Amino acid replacements in a minibinder for phosphoglycolate phosphatase

The target was phosphoglycolate phosphatase from Bradyrhizobium.

Target sequence: MDPNFNNHEQTYRATTALGSRMKSAIVFDWNGTLLDDANAVLQTVNAILSRFSRATVDMQRFREEFELPLSVLYRNLDMSEDEVEVVHSNDSAIFHDTYESLASKALLRKGARNILLAAHRQAVQTVILSNHIVEPIRVQVRRLGIKSCVTEILAFESRATQFRSMSKEDRLRLYMQANDLSVERTVVVGDMPIETEIARNLGLISVSITGGFVSESRLRAARPDYMIHDHHDLVPILQKHRILN

Starting binder sequence: MTKEEFLKEMDEILEEILKIEDSPIFREAFKRDRDILKESVEKGDISNVLFLFFMAYMETGGPPVGQPPDFELYWDLLFLVFDYLKELEEKEEQ

Predicted structure:
């Protein structure tokens, strides 16, 4: 019998479906992954560069140089240490209009709503994992009409200071333990190398999505299990790993 | 807590920040952000707080324990103002 041919595969799936209560999950980063806000951040960075009489950068250069904290990005764009310090002290009200006018209108990345709806219909957990504050994410999730499709937001809580010391990886590890999530049926989707590293350390499936904050070449260098360009491409991966039907 | 009492508490947090921070540039930035937050309290408008959260996230990678003490107080100020405005918003909806 060929290993790709298995008379018991249908029988195994039927039996496993009755006996399987293991939970599947899709873990998404927020900014640049589900939320299409890379342009809003680019325009904010360009407003800052213009303030120092520096040339703006296009999205390609931005994705090649992007780092968090943004002080690293600014240094990669040749800002001096004194200039970076001034940006940290900057009048956030001046740059508020740049980010808010774009981010308040930011949509979900292509295919993201379809994946969230499909996961919801099949009772697959969808988890947002972010180093951002949870409250701004909740506002956006509500605005975008996806609150009912998001199982949990693993981000910093305003009232739970004990979680401020925990990494993204630690938050996910604890969530998986508490919810009995299957390592084999949990995927991490992100637009930065850190999501690939988290997945590797936890033994999870990693998917890198282009078109966020980080260039394709930098994403490939982290060696994710899969590369996609929008969330529609996620469907066959989820099916292959038995996360979605 | 009255609005006046809350605005006074915001100033007290800034004073604690300024006891720690020696950089003239960061001292002015903290004062400016405090004034932005006071305006948010006066108008009952949460949008500037959400923006400051985003900028702080982008500039620090998140609010982990281990920030310098004055930045930890700054994060506390952001959370304090956010919680105040959310409570005000919830009361107005009732």
């Amino acid at each position: 019998m060929d290993p790709n041919f298995n008379n018991h595969e249908q029988t195994y799936r039927a039996t496993t479906a009755l006996g399987s209560r293991m939970k599947s999950a899709i873990v998404f980063d927020w900014n640049g992954t589900l939320l299409d806000d890379a342009n809003a951040v680019l325009q904010t960075v360009n407003a800052i560069l213009s303030r120092f009489s520096r040339a703006t950068v296009d999205m390609q250069r931005f994705r090649e140089e992007f780092e968090l904290p943004l002080s690293v990005l600014y240094r990669n764009l040749d800002m001096s240490e004194d200039e970076v310090e001034v940006v940290h002290s900057n009048d956030s009200a001046i740059f508020h209009d740049t980010y808010e006018s774009l981010a308040s209108k930011a949509l979900l990345r292509k295919g993201a709503r379809n994946i969230l709806l499909a996961a919801h219909r099949q009772a697959v957990q969808t988890v947002i994992l972010s180093n951002h504050i949870v409250e701004p994410i909740r506002v956006q999730v509500r605005r975008l009409g996806i609150k009912s499709c998001v199982t949990e937001i693993l981000a910093f809580e305003s009232r739970a200071t004990q979680f401020r010391s925990m990494s993204k990886e630690d938050r996910l590890r604890l969530y998986m333990q508490a919810n009995d999530l299957s390592v084999e049926r949990t995927v991490v989707v992100g637009d930065m190398p850190i999501e690939t590293e988290i997945a590797r350390n936890l033994g999870l499936i990693s998917v890198s999505i282009t078109g966020g904050f980080v260039s394709e070449s930098r994403l490939r260098a982290a060696r994710p299990d899969y590369m996609i360009h929008d969330h529609h491409d996620l469907v066959p991966i989820l099916q292959k790993h038995r996360i979605l039907n | 807590m009255t609005k006046e009492e809350f605005l006074k508490e915001m100033d007290e947090i800034l004073e604690e920040i300024l006891k720690i921070e020696d950089s003239p540039i960061f001292r002015e930035a903290f004062k400016r952000d405090r004034d932005i937050l006071k305006e948010s309290v006066e108008k009952g408008d949460i949008s500037n707080v959400l923006f400051l959260f985003f900028m702080a996230y982008m500039e620090t990678g998140g609010p982990p324990v281990g920030q310098p003490p004055d930045f930890e107080l700054y994060w506390d100020l952001l959370f304090l103002v956010f919680d105040y405005l959310k409570e005000l918003e919830e009361k107005e909806e009732q």

All structures and binding outcomes described here were computed, and none was checked by experiment.

1. With Glu59Ser, the predicted complex seemed more loosely bound than that of the starting binder. The replacement exchanged an acidic side chain in the binder's third helix for a small, neutral one. Neither sequence could be placed reliably on the target, so no contacts were available to explain the difference. The starting binder remained the working design.

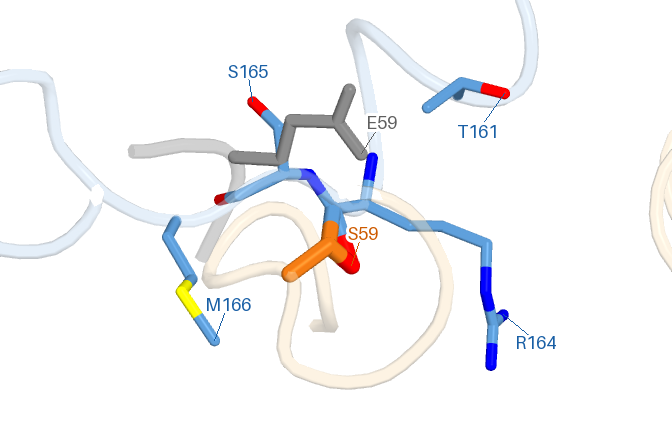
Glu59Ser near target Thr161, Arg164, Ser165 and Met166, with the earlier binder superimposed on the mutant's pose; in the close-ups, old side chains are gray, new ones orange and target residues blue. Dashes in these pictures mark polar contacts in a single prediction; some don't hold up in repeat predictions, and the text doesn't count them.

2. The mutant Glu59Ser + Phe82His was predicted to bind more tightly than the working design. The binder now took up a defined position, with its Ser59 grazing target Pro69 and His88, and its His82, in the fourth helix, resting against target Glu135. A polar histidine plausibly suited that acidic neighbor better than phenylalanine did. Since Glu59Ser alone had been unfavorable, the gain presumably required His82, either by itself or together with the serine. Both replacements were carried forward.

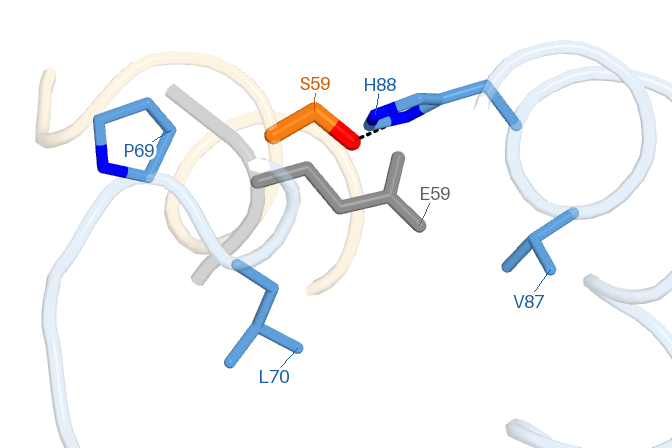
Glu59Ser in the double mutant, shown with target Pro69, Leu70, Val87 and His88.

3. The computed effect of Phe26Met was favorable for binding. In the binder's second helix, methionine lay against target His88, as phenylalanine had done. Elsewhere, binder Phe54 moved from target His132 to Val41, and binder Pro64 and Phe79 both reached target Phe156, although binder Leu50 and Lys86 lost their contacts with target Glu135. The flexible methionine may have let the binder settle into better hydrophobic packing. This mutant became the working design.

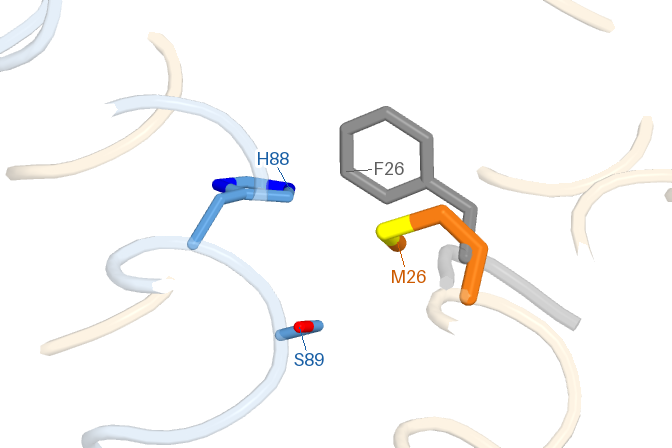
Phe26Met beside target His88 and Ser89.

4. Met55Lys + Phe71His strongly disfavored binding in the prediction. Met55, in the binder's third helix, had packed against target Ser92 and Phe95, whereas Phe71, in its fourth helix, had made no lasting contact with the target. The mutant had no dependable binding position. Both replacements made a hydrophobic site more polar, but this mutant alone could not apportion the loss between them. The pair was discarded.

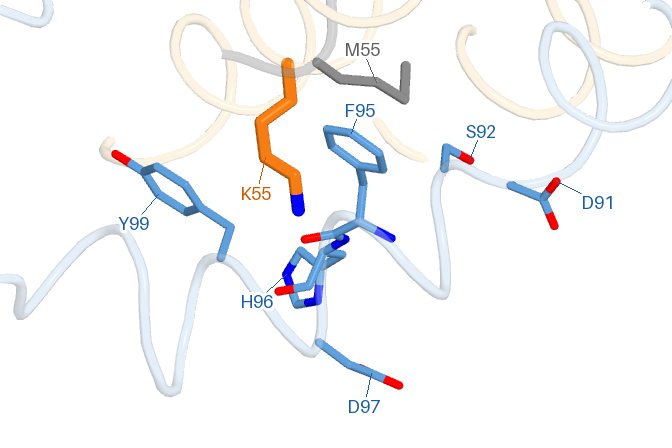
Met55Lys with target Asp91, Ser92, Phe95, His96, Asp97 and Tyr99, the mutant superimposed on the working design's pose.

5. Following Met55Lys alone, the binder was expected to hold the target less tightly. The lysine kept contact with target Ser92 and formed a hydrogen bond to it, but gave up the methionine's packing against target Phe95. Binder Arg32 lost its own hydrogen bond to target Ser92, and binder Leu50 and Phe51 left target Val139 and Tyr99, respectively. New contacts, including a salt bridge from binder Glu9 to target Arg159, apparently did not make up for the lost packing. The working design was unchanged.

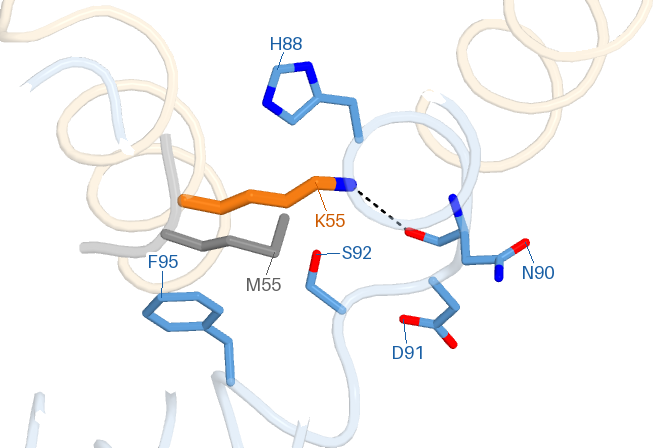
Met55Lys among target His88, Asn90, Asp91, Ser92 and Phe95.

6. Given Ala29Gly, the binder was predicted to bind worse. Ala29, in its second helix, had sat against target Ser89, which glycine only brushed. Binder Arg32 again lost its hydrogen bond to target Ser92, although binder Lys86 regained a salt bridge with target Glu135. Glycine lacks alanine's methyl group and tends to destabilize helices, so it probably loosened the fit here. Alanine was retained.

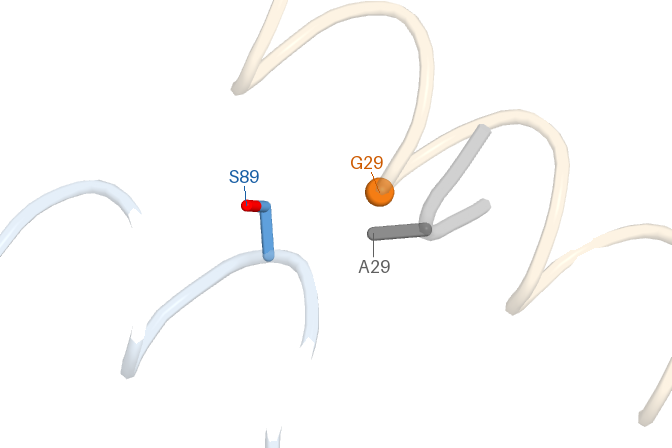
Ala29Gly opposite target Ser89.

7. With Ile25Leu + Pro63Asn, the modelled complex seemed more loosely bound. In the binder's second helix, Leu25 preserved the isoleucine's contact with target Ser89 and added one with target Glu85. In a binder loop, Pro63 had packed against target Asn131, but Asn63 found no stable partner. Binder Met58 also left target Val41. Losing the rigid proline was a plausible cause, although the two replacements were not tested separately. Neither was kept.

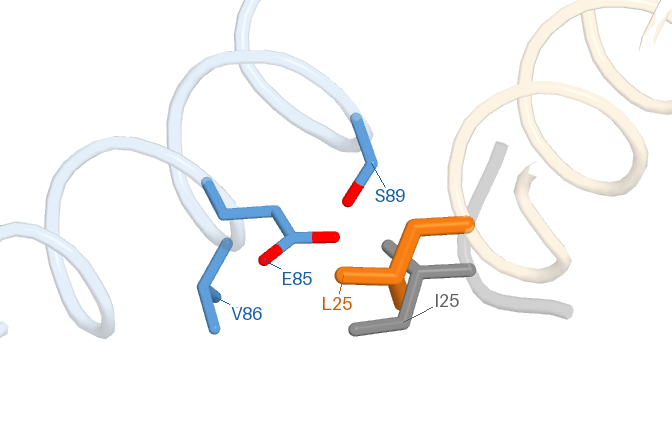
Ile25Leu with target Glu85, Val86 and Ser89.

8. The Glu72Val mutant was predicted to be roughly on a par with the working design. Glu72, in the binder's fourth helix, had only skimmed target Arg164, and valine made no persistent contact with the target. Binder Phe79 exchanged target Phe156 for Glu157, while binder Phe54 and Pro64 lost some packing. The acidic group seemed to contribute little from this peripheral position. With no clear gain, the working design stayed as it was.

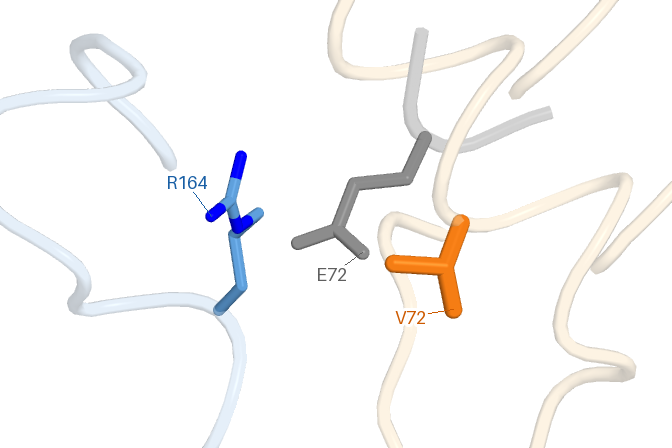
Glu72Val near target Arg164.

9. The predicted effect of Asp33Glu + Lys86Gln was highly unfavorable for binding. Asp33, in the binder's second helix, had lightly touched target Ser92, and Lys86, in its fourth helix, had lain near the similarly charged target Arg142. Neither new side chain held a contact with the target. The binder shifted, breaking the hydrogen bonds from its Arg32 and Asn48 to target Ser92 and His96 and separating its Leu50 from target Val139. Any relief of charge repulsion was apparently outweighed, but the loss could not be assigned to either replacement. Both were dropped.

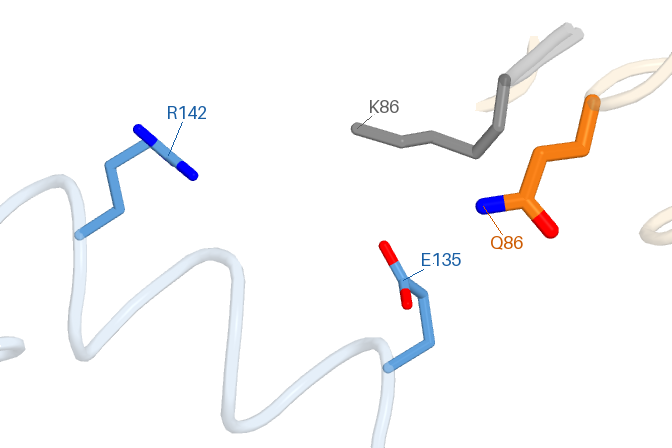
Lys86Gln with target Glu135 and Arg142.

10. Phe71His by itself strongly disfavored binding in the model. Although binder Phe71 had no regular partner on the target, replacing it left the binder without a reliable pose, so this change was sufficient to account for the large loss in mutant 4. Contacts with the target did not explain the result. The phenylalanine may have supported the binder's own fold in a way that the more polar histidine could not. Phe71 was retained.

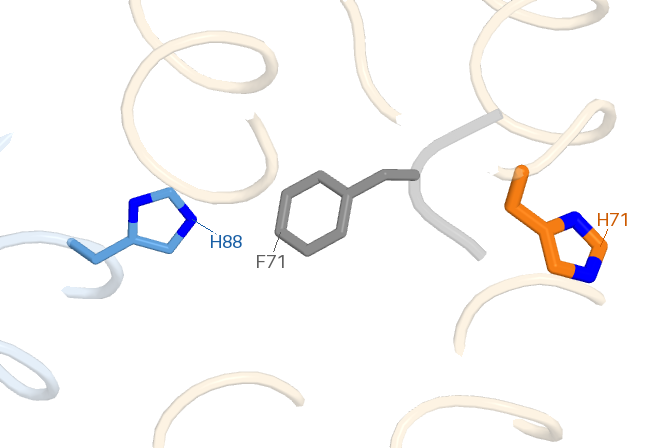
Phe71His and target His88, with the mutant superimposed on the working design's pose.

11. Following Asp76Asn + Asp83Leu, the binder was expected to hold the target far less tightly. Both aspartates lay in its fourth helix, where Asp76 had formed a salt bridge with target Arg164 and Asp83 one with target Arg159. Asp83 had also been close to the like charge of target Glu135. No trustworthy pose was found for the mutant. Removing both negative charges probably cost the binder its attraction to this arginine-bearing loop, though their separate contributions were unknown. The aspartates were kept.

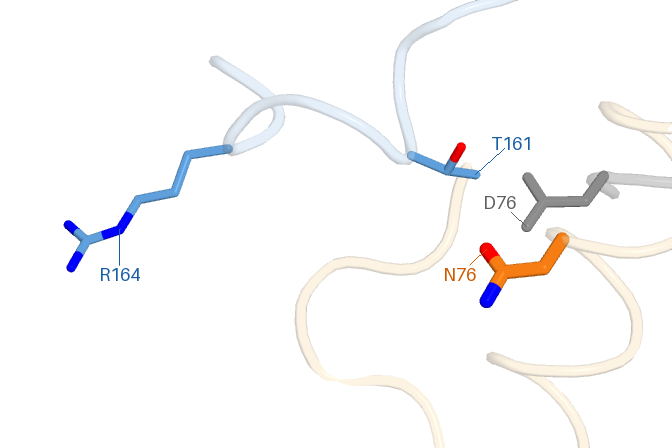
Asp76Asn with target Thr161 and Arg164.

12. Given Ile25Pro + Met55Lys, the binder was predicted to bind better. Its Pro25 packed against target Val86, whereas isoleucine had met target Ser89. Binder Lys55 now lay along target Asp91, Ser92 and Phe95, forming a salt bridge with the aspartate and a hydrogen bond with the serine. Binder Asp33 gained a hydrogen bond to target Ser92, while binder Arg32 and Asn48 lost theirs to target Ser92 and His96. Met55Lys alone had been unfavorable in the same background, so the improvement depended on Pro25, which was never tested singly. The proline may have adjusted the second helix enough for the lysine to pair its charge while keeping its hydrocarbon stem against target Phe95. Both replacements entered the working design.

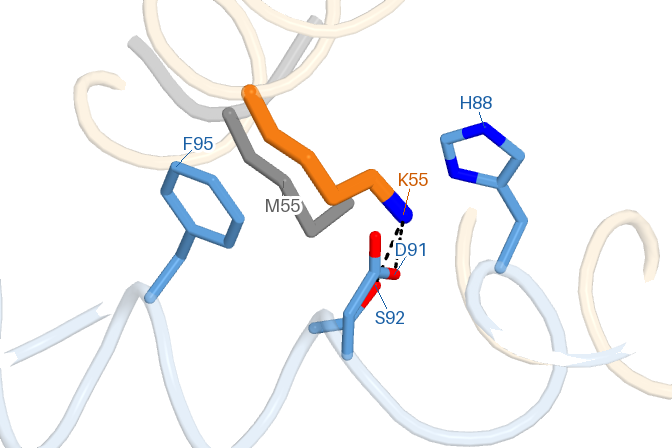
Met55Lys in the double mutant, shown with target His88, Asp91, Ser92 and Phe95.

13. With Phe53Met + Phe54Leu, the predicted complex seemed much more loosely bound. In the binder's third helix, Phe53 had covered target Ile133 and Pro136, and Phe54 had fitted among target Val41, Phe95, Tyr99 and His132. The mutant could not be positioned with confidence. Both new side chains were hydrophobic, which suggested that the size and flat shape of one or both rings mattered as well. The working design kept its phenylalanines.

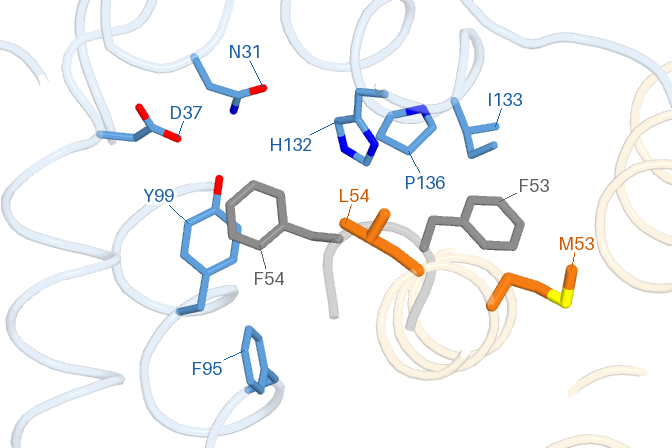
Phe53Met + Phe54Leu with target Asn31, Asp37, Phe95, Tyr99, His132, Ile133 and Pro136, the mutant superimposed on the working design's pose.

14. The mutant Asp33Phe + Asp76Glu was predicted to be far weaker than the working design. Binder Asp33 had been hydrogen-bonded to target Ser92, and binder Asp76 had paired with target Arg164. No convincing pose remained after the replacements. Phenylalanine was bulky and could not supply that hydrogen bond, while glutamate kept the charge but on a longer side chain. Either change might have spoiled the fit, and neither was carried forward.

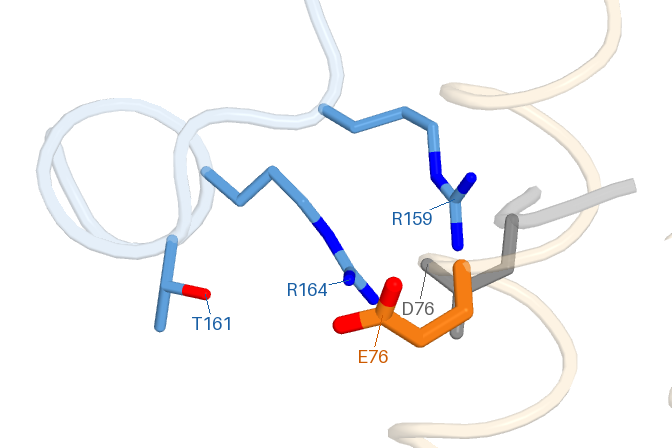
Asp76Glu with target Arg159, Thr161 and Arg164, the mutant superimposed on the working design's pose.

15. The computed effect of Glu72Val, now made in the binder carrying Pro25 and Lys55, was favorable for binding. Valine, like the glutamate before it, made only glancing contact with target Arg164, so the contacts did not account for the gain. The same replacement had been neutral in mutant 8, suggesting that its value depended on the surrounding sequence. Val72 joined the working design.

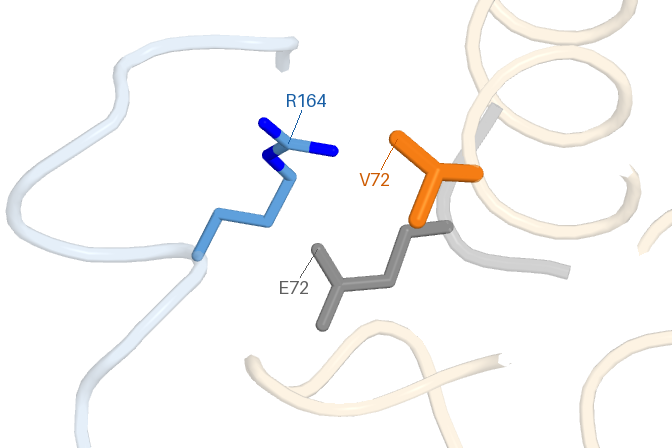
Glu72Val beside target Arg164.

16. Phe54Tyr + Phe79Trp, within the binder's contact surface, strongly disfavored predicted binding. Tyr54 kept target Phe95, Tyr99 and His132 as neighbors but lost target Val41. In the fourth helix, Trp79 preserved the packing against target Ile133, Glu157, Ser158 and Arg159 and added a hydrogen bond to target Gln162. Despite further new contacts, binder Pro25, Phe51 and Phe53 came away from target Val86, Ser92 and Pro136, respectively. One or both of the larger side chains may have disturbed a close fit. The mutant was not kept.

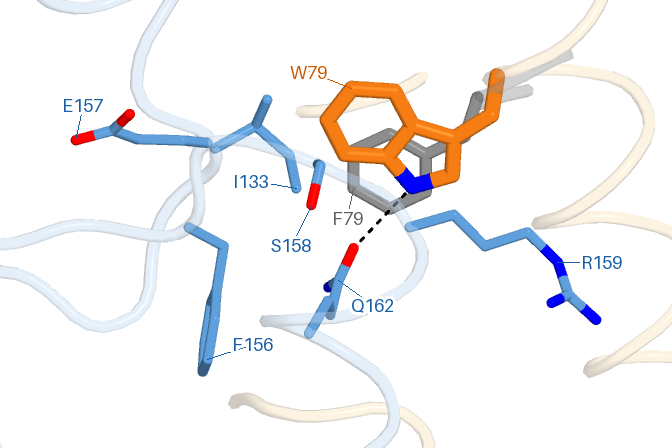
Phe79Trp among target Ile133, Phe156, Glu157, Ser158, Arg159 and Gln162.

The best design overall was mutant 15, which carried Ile25Pro + Phe26Met + Met55Lys + Glu59Ser + Glu72Val + Phe82His. It had a confidently modelled interface and was predicted to bind far better than the starting binder.

Final binder sequence: MTKEEFLKEMDEILEEILKIEDSPPMREAFKRDRDILKESVEKGDISNVLFLFFKAYMSTGGPPVGQPPDFVLYWDLLFLVHDYLKELEEKEEQ

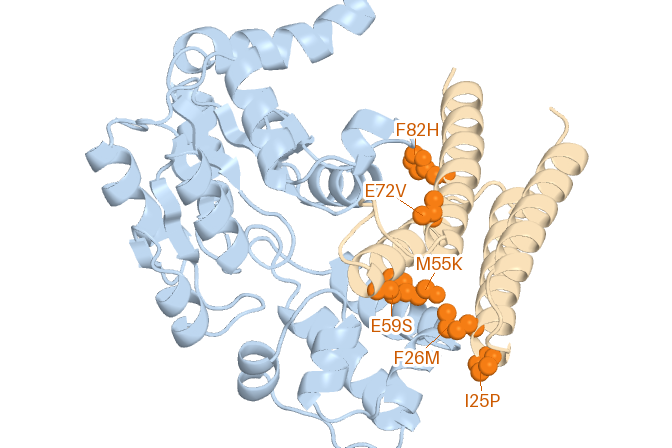
The whole final complex, with the target in pale blue, the binder in pale orange and side chains that differ from the start as orange spheres.

For this target, the predictions favored a hydrophobic center supplied mainly by the binder's third helix. Binder Phe54 fitted among target Val41, Phe95, Tyr99 and His132, and binder Phe53 covered target Ile133 and Pro136. Leu50, Phe51, Tyr57 and Met58 extended this binder surface, while its Pro63, Trp75 and Phe79 gathered around target Ile133. Phenylalanine was the best-supported choice at binder positions 53, 54 and 79, although the alternatives were tested only in pairs.

Around this center, the models favored polar side chains matched to their neighbors: binder Asp76 for target Arg164, binder His82 and Lys86 for target Glu135, binder Asp33 for target Ser92, and binder Ser59 for target His88. Against target residues 86 to 89, they favored proline, methionine and alanine at binder positions 25, 26 and 29. Binder Lys55 paired with target Asp91 while packing on Phe95, but was part of a gain only alongside Pro25, and Val72 helped only once both were present.

The predictions argued against glycine at binder position 29, histidine at 71, and the joint removal of the charges at 76 and 83. Mutants that altered binder Asp33, Pro63 or Asp76 also fared worse, always with a second replacement present. New hydrogen bonds or salt bridges did not by themselves ensure better predicted binding, and they appeared most useful when the central hydrophobic packing was preserved.